The target is a PadR family transcriptional regulator from Actinomycetes.

Target sequence: MDGIFEKPGRPAEAQLSTARMLLAQFITQIDEFEDMNRQQRRTPRGRDLASRIYGLREGRAKWQARVVELEAQIEEAS

Starting nanobody, numbered sequentially along the chain: QLQLVESGGGLVQPGGSLRLSCEASGFTVSTNDMYWYRQAPGKQRELVAFIYLPGDTNYADSVKGRFTISRDNAKNTVYLQMNSLRPEDTAIYYCAKIVIYRSDNRPYWGKGTPVTVSS

This is the structural model for those sequences.
């Protein structure tokens, strides 16, 4: 597939590292919102997360799929 | 059952160093994504460092070059070496495992270890 030594470094591994960080941030924000009690959800942070929760869940699904895709690419090259 | 236990926090002067430890049980750190987060009073919990497989690491820009994540597989332990500490590094530091393939998809957090950087 890709040439073993076309570039220095590991573009797929670097992309995977970034994708995992982004996925973790989506997971953490969703978890923060879901752990909020009623009072916390009425704060500016709580209202912000509430207004974005569907987008956050969609972002989690997107980056989860990207992680799986990158893991498969790395497995094939190994 | 999964458990994460952080230790090594304390009071340190600016410019000083600390090494935090996170001992895991119920799973193997070497085959999992492991994270350090921190939370200062009044602030959101923020990602600090990430390790996946030996040699694959990433860091928040605010700590890059000063902090190093590593692990000791024999002790099933993840470390955070913190050098050149600054007052803004003051926070409770949490070790985390995020189980991205589970249906609930929830982070597993340790109880945290407090770090205070003050003159």

All structures and outcomes here are computed predictions, untested by experiment.

Round 1 makes Tyr35Gln and Tyr52Gln in the nanobody. Tyr35 in CDR1 rests on target Ala24, while Tyr52 in CDR2 lies against target Arg20 and hydrogen-bonds to it. Predicted affinity falls relative to the starting design, which remains the baseline. The variant has no reliable pose; losing aromatic surface at either site may be responsible.

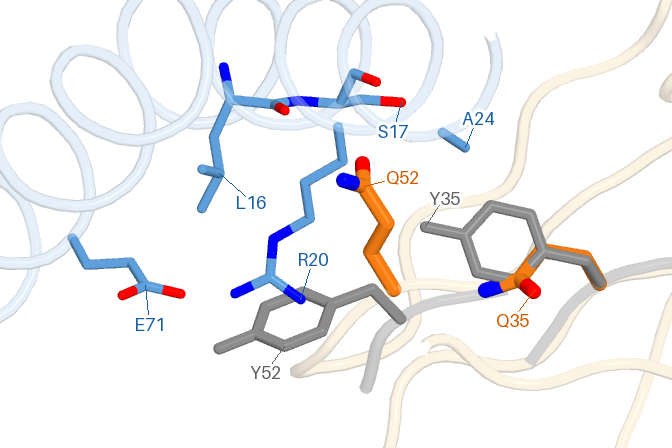
Tyr35Gln and Tyr52Gln overlaid on the baseline pose, with old side chains gray, new ones orange, and target residues, including Arg20 and Ala24, blue. In every panel, a dashed line is a polar contact in that particular model; the text counts only contacts that most of the models share.

Round 2 pairs Tyr52Val, at the same Arg20 contact, with Ile98Ala in CDR3, where isoleucine touches target Ala24 and Ile27. The computed effect on binding is a reduction, and both are dropped. No clear binding mode emerges, but both mutations shrink side chains and could leave gaps against the target helix.

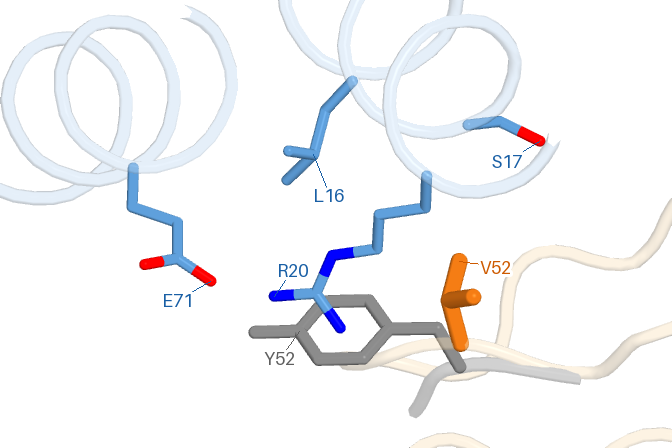
Tyr52Val overlaid on the baseline pose, near target Ser17 and Arg20.

Round 3 tries Tyr101Trp and Pro107Arg in CDR3. Tyr101 hydrogen-bonds to target Glu71, and Pro107 sits against target Ile27 and Asp31. With these mutations, the binder is expected to bind less avidly than the baseline. Its placement is uncertain. Tryptophan lacks tyrosine's hydroxyl and arginine gives up proline's compact, rigid ring, so either could be costly.

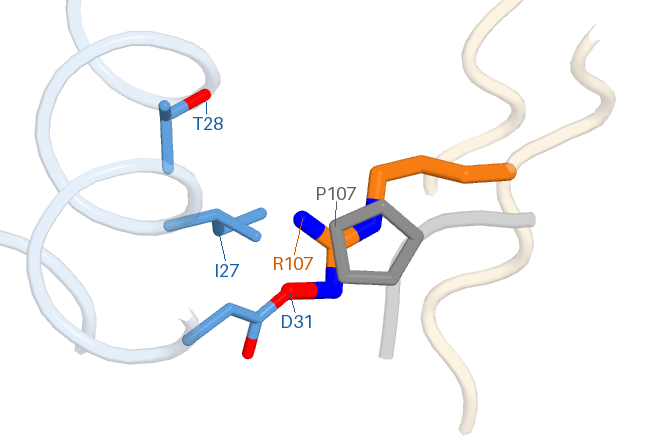
Pro107Arg beside target Ile27, Thr28 and Asp31.

Round 4 combines Asp33Glu in CDR1 with Ile100Asn in CDR3. Asp33 forms a salt bridge with target Arg20, and Ile100 contacts target Leu23. The pair weakens predicted binding, and the baseline stands. The new contacts cannot be assigned, though a polar amide is plausibly a poor partner for Leu23.

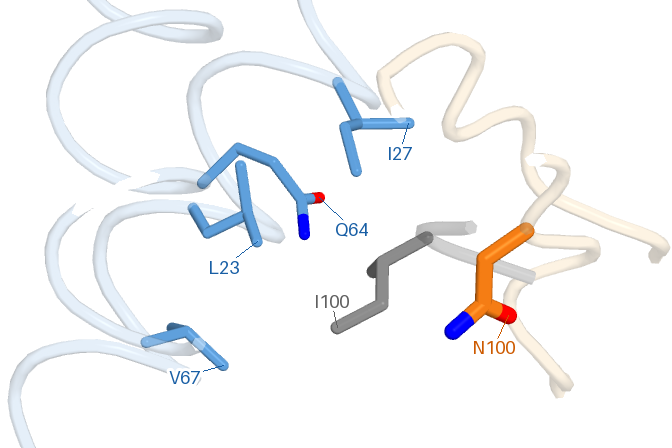
Ile100Asn overlaid on the baseline pose, near target Leu23, Ile27 and Gln64.

Round 5 introduces Arg106Lys and Pro107Lys in CDR3. Arg106 makes salt bridges with target Asp31 and Asp35, beside the proline's contact with Ile27. Modelled affinity drops below the baseline, with no dependable pose. Lysine keeps the charge but may span the two carboxylates less well than arginine, and the proline's loss could matter as much.

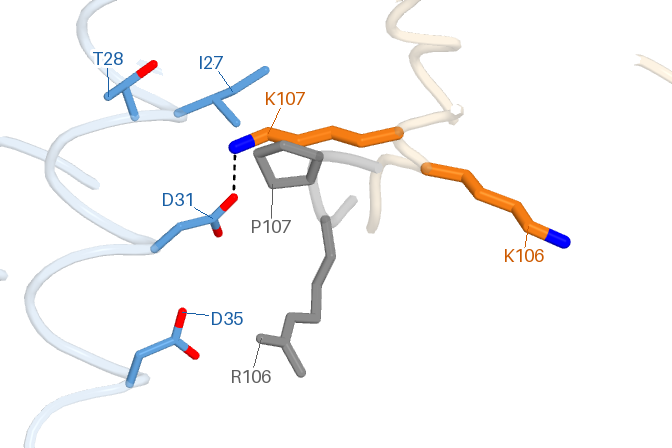
Arg106Lys and Pro107Lys beside target Ile27, Asp31 and Asp35.

Round 6 makes Ile100Leu and Tyr101Leu, replacing the CDR3 residues that meet target Leu23 and Glu71, respectively. The predicted effect is a large improvement, and this variant becomes the baseline. Leu100 lies against target Arg20, Leu23 and Ala24 and makes a backbone hydrogen bond to Gln64, while Leu101 covers target Gln64, Val67 and Val68. Binder Arg102 also gains a backbone hydrogen bond to Gln64. Elsewhere, the binder loses the Asp33 salt bridge and the contacts of Tyr35 with Ala24 and Phe50 with target Ser17. Broader nonpolar packing across two helical stretches probably outweighs those losses, although neither leucine is tested alone.

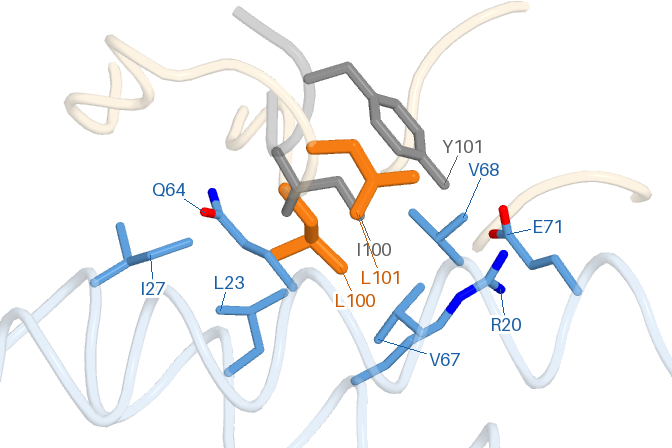
Ile100Leu and Tyr101Leu among target Arg20, Leu23, Gln64, Val67 and Val68.

Round 7 combines Tyr52Thr, next to target Arg20, with Leu100Ile, at the Arg20, Leu23 and Ala24 patch. The binder is predicted to bind far less avidly than the new baseline, and neither mutation is kept. No convincing pose is found. Isoleucine branches closer to the backbone than leucine and may fit this patch less well.

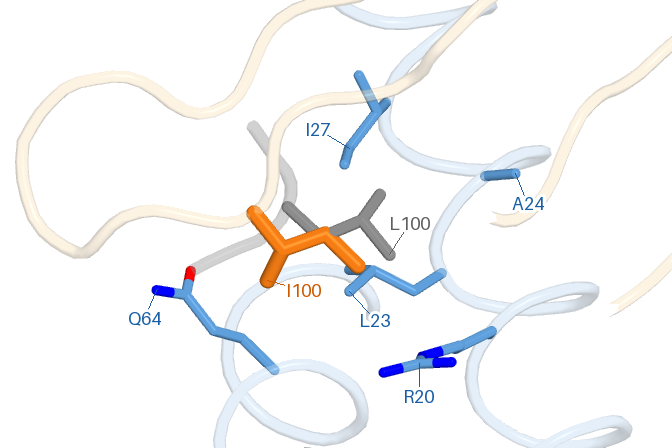
Leu100Ile beside target Arg20, Leu23, Ala24 and Gln64.

Round 8 again changes the Arg20 contact with Tyr52Thr, now alongside Ser103Pro at a CDR3 position with no consistent target partner. The pair leaves predicted binding about unchanged, so the baseline stays. Thr52 only grazes Arg20 and binder Arg102 loses its hydrogen bond, but binder Phe50 and Asn58 gain contacts with target Arg20 and Met21, respectively. The ring at 52 seems dispensable here, which points to Leu100Ile as the likelier problem in round 7.

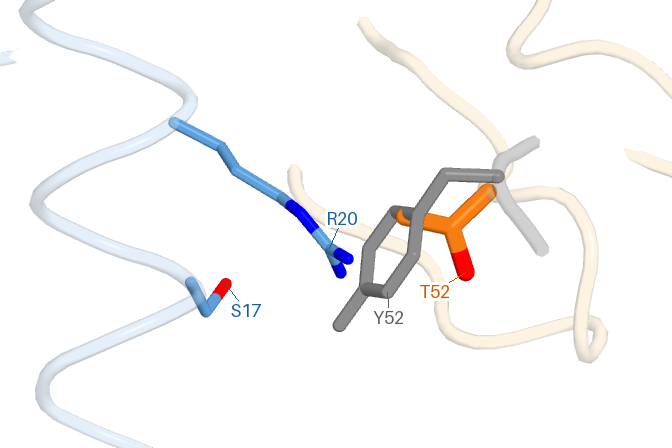
Tyr52Thr beside target Ser17 and Arg20.

Round 9 tries Phe50Tyr and Ser103Gly. Phe50 in CDR2 lightly brushes target Ser17 and Met21, while Ser103 has no regular contact. Computed affinity falls far below the baseline. Without a trustworthy pose the cause is unclear: the added hydroxyl might crowd the interface, or glycine might loosen CDR3.

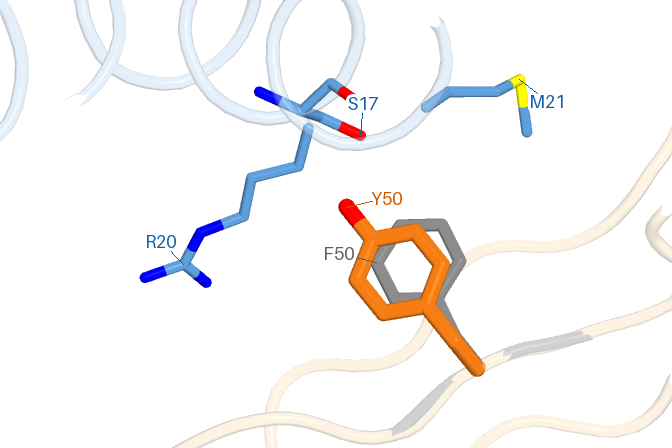
Phe50Tyr overlaid on the baseline pose, near target Ser17, Arg20 and Met21.

Round 10 introduces Ser103Trp and Asn105Trp in CDR3. Of the old residues only Asn105 steadily engages the target, touching Ile27 and hydrogen-bonding to Arg60. The modelled effect is a large reduction in binding, and both are discarded. The variant cannot be placed reliably; two indole rings may be more bulk than this loop can accommodate.

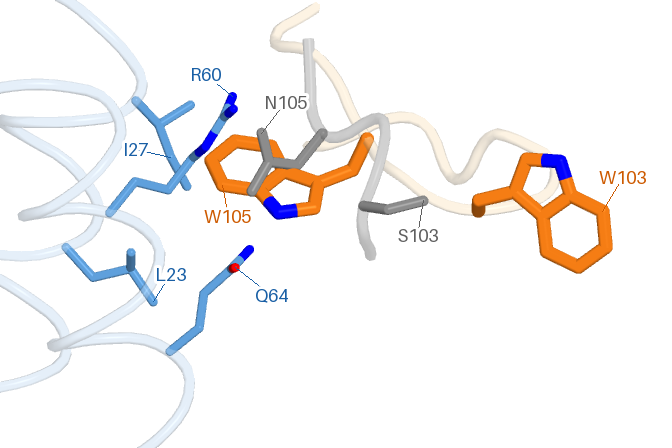
Ser103Trp and Asn105Trp overlaid on the baseline pose, near target Ile27 and Arg60.

Round 11 pairs Tyr59Arg with Leu100Ser. Tyr59 in CDR2 just reaches target Met21, whereas Leu100 occupies the patch around target Leu23. The binder is expected to bind much less avidly than the baseline, and its pose is unresolved. Small, polar serine probably cannot replace leucine's packing, though the new charge at 59 may contribute.

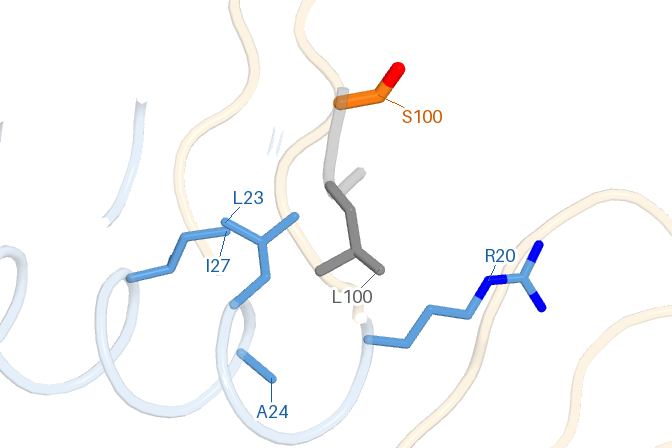
Leu100Ser overlaid on the baseline pose, near target Arg20, Leu23 and Ala24.

Round 12 makes Tyr52Thr and Thr57Ile in CDR2. Tyr52 leans on target Arg20, and Thr57 has no persistent contact. The pair strengthens predicted binding, and both enter the baseline. Thr52 keeps the Arg20 contact, while Ile57 only skims target Ser17. Binder Tyr35 regains target Ala24, and Phe50 settles against Ser17 and Arg20. Since Tyr52Thr with a different partner is neutral in round 8, Ile57 may help indirectly by adjusting how its neighbours sit.

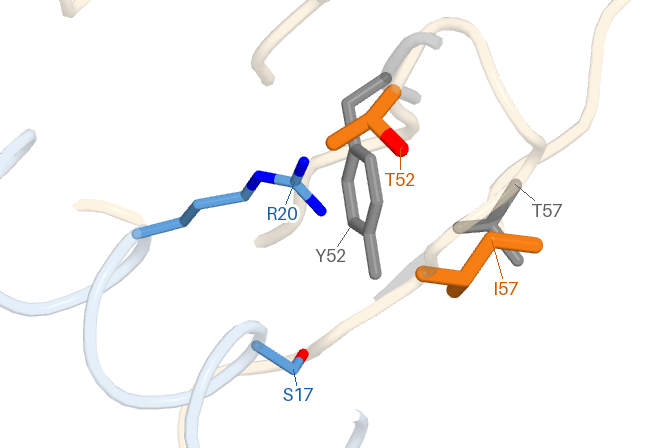
Tyr52Thr and Thr57Ile beside target Ser17 and Arg20.

Round 13 combines Asp56Ser with Leu100Ile. Asp56 in CDR2 hydrogen-bonds to target Ser17 and forms a salt bridge with Arg20; Leu100 meets target Arg20, Leu23, Ala24 and Gln64. Predicted affinity falls sharply, and the baseline holds. The pose shifts, with Ser56 scarcely reaching Ser17 and Ile100 retaining only Arg20 and Leu23. Framework Tyr37 trades its contacts with target Ala24 and Thr28 for a hydrogen bond to Gln25. Binder Asp33 recovers its Arg20 salt bridge, which apparently cannot make up for weakened anchoring in both loops.

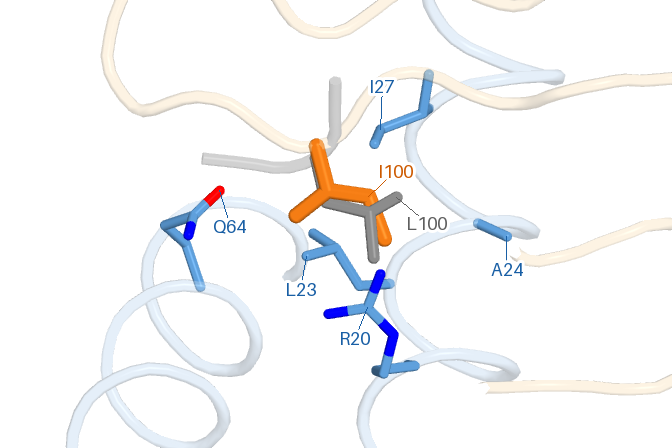
Leu100Ile among target Arg20, Leu23, Ala24 and Gln64.

Round 14 tries Asn58Gly and Leu100Val. Asn58 in CDR2 hydrogen-bonds to target Ser17 and touches Met21, and Leu100 sits on the Leu23 patch. The computed effect against the baseline is a large reduction in binding, with no well-defined pose. Valine probably lacks leucine's reach, and glycine removes the side chain at 58 altogether.

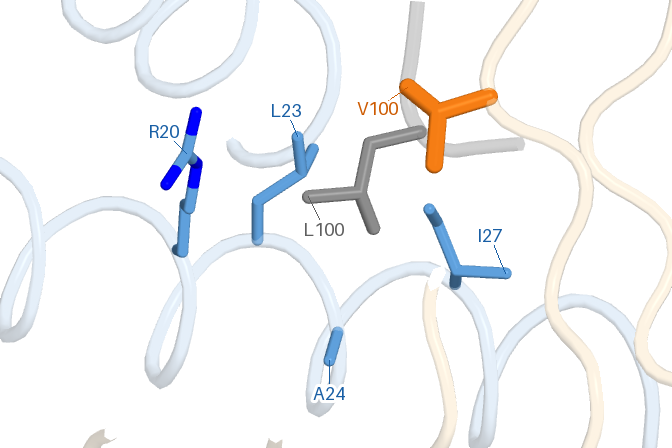
Leu100Val beside target Arg20, Leu23, Ala24 and Ile27.

Round 15 introduces Pro54Asp in CDR2 and Arg102Ala in CDR3. Pro54 has no stable target contact, and Arg102 only brushes target Gln64. The binder is predicted to bind more avidly, and both mutations join the baseline. Asp54 is marginally in touch with target Arg20, as Ala102 is with Gln64, so contacts do not explain the gain. A more negative binder might better suit the surroundings of Arg20.

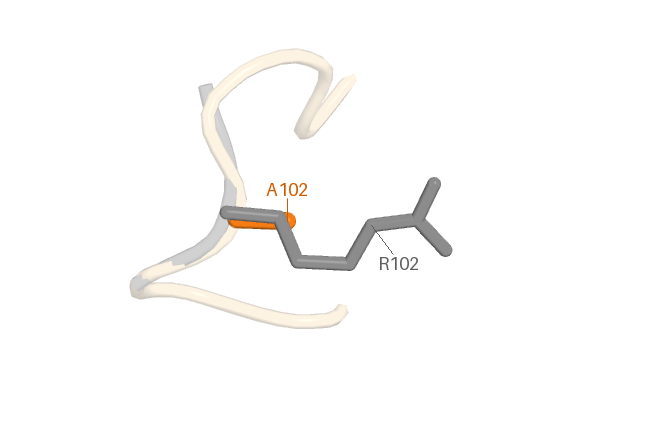
Arg102Ala, with no target residue close enough to be drawn.

Round 16 pairs Leu101Ser with Arg106Asn. Leu101 covers target Gln64, Val67 and Val68, and Arg106 bridges target Asp31 and Asp35. The pair greatly weakens modelled binding and is not kept. No pose is credible enough to inspect, but giving up a hydrophobic contact and a charged anchor together is a likely cause.

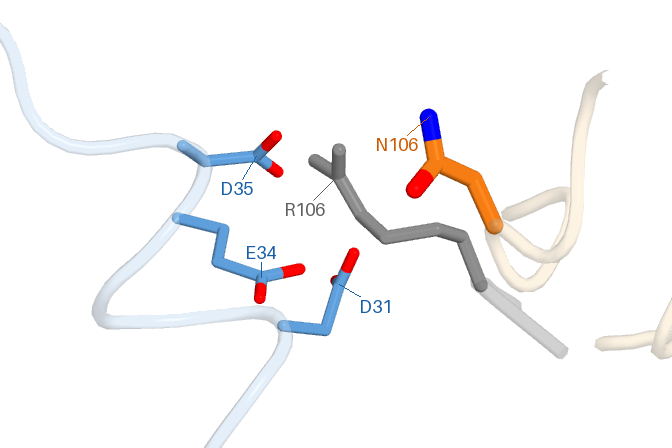
Arg106Asn overlaid on the baseline pose, near target Asp31, Glu34 and Asp35.

The best design is the round 15 variant, carrying Tyr52Thr, Pro54Asp, Thr57Ile, Ile100Leu, Tyr101Leu and Arg102Ala. It has a confidently modelled interface and is predicted to bind far better than the starting nanobody.

Final sequence: QLQLVESGGGLVQPGGSLRLSCEASGFTVSTNDMYWYRQAPGKQRELVAFITLDGDINYADSVKGRFTISRDNAKNTVYLQMNSLRPEDTAIYYCAKIVLLASDNRPYWGKGTPVTVSS

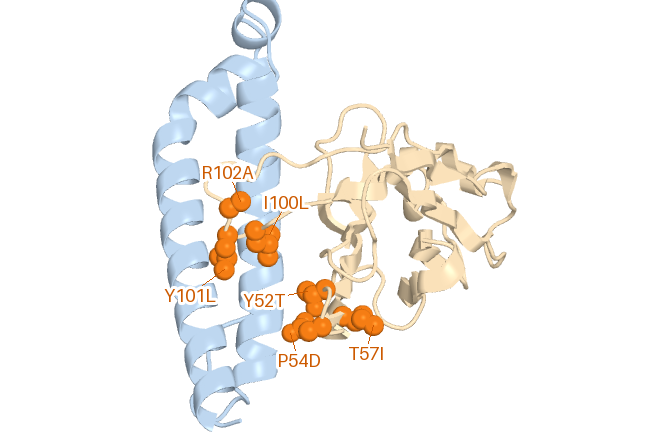
The final complex, with the target pale blue, the binder pale orange, and side chains that differ from the start as orange spheres.

Against this target, the predictions favor leucines at binder positions 100 and 101, the first on target Arg20, Leu23 and Ala24 and the second on Gln64, Val67 and Val68. They also favor keeping complementary charges along the helix: binder Asp56 facing target Arg20, and binder Arg106 facing target Asp31 and Asp35. Binder Asn58 supplies a hydrogen bond to target Ser17. Aromatic binder residues Phe50, Tyr35, Tyr37 and Trp109 line the target from Ser17 to Asp31, while Ile98, Asn105 and Pro107 gather around target Ile27. Framework Gln44 and Leu47, never varied, meet target Arg45 and Met21. Threonine suffices at binder position 52, and the peripheral positions 54, 57 and 102 have room for change.

The predictions disfavor variants with beta-branched or small polar residues at 100, serine at 56 or 101, glycine at 58, tyrosine at 50, tryptophans at 103 and 105, or replacements for Arg106 and Pro107. Because every mutation is tested with a partner, these preferences are inferences, and the best supported is leucine at 100.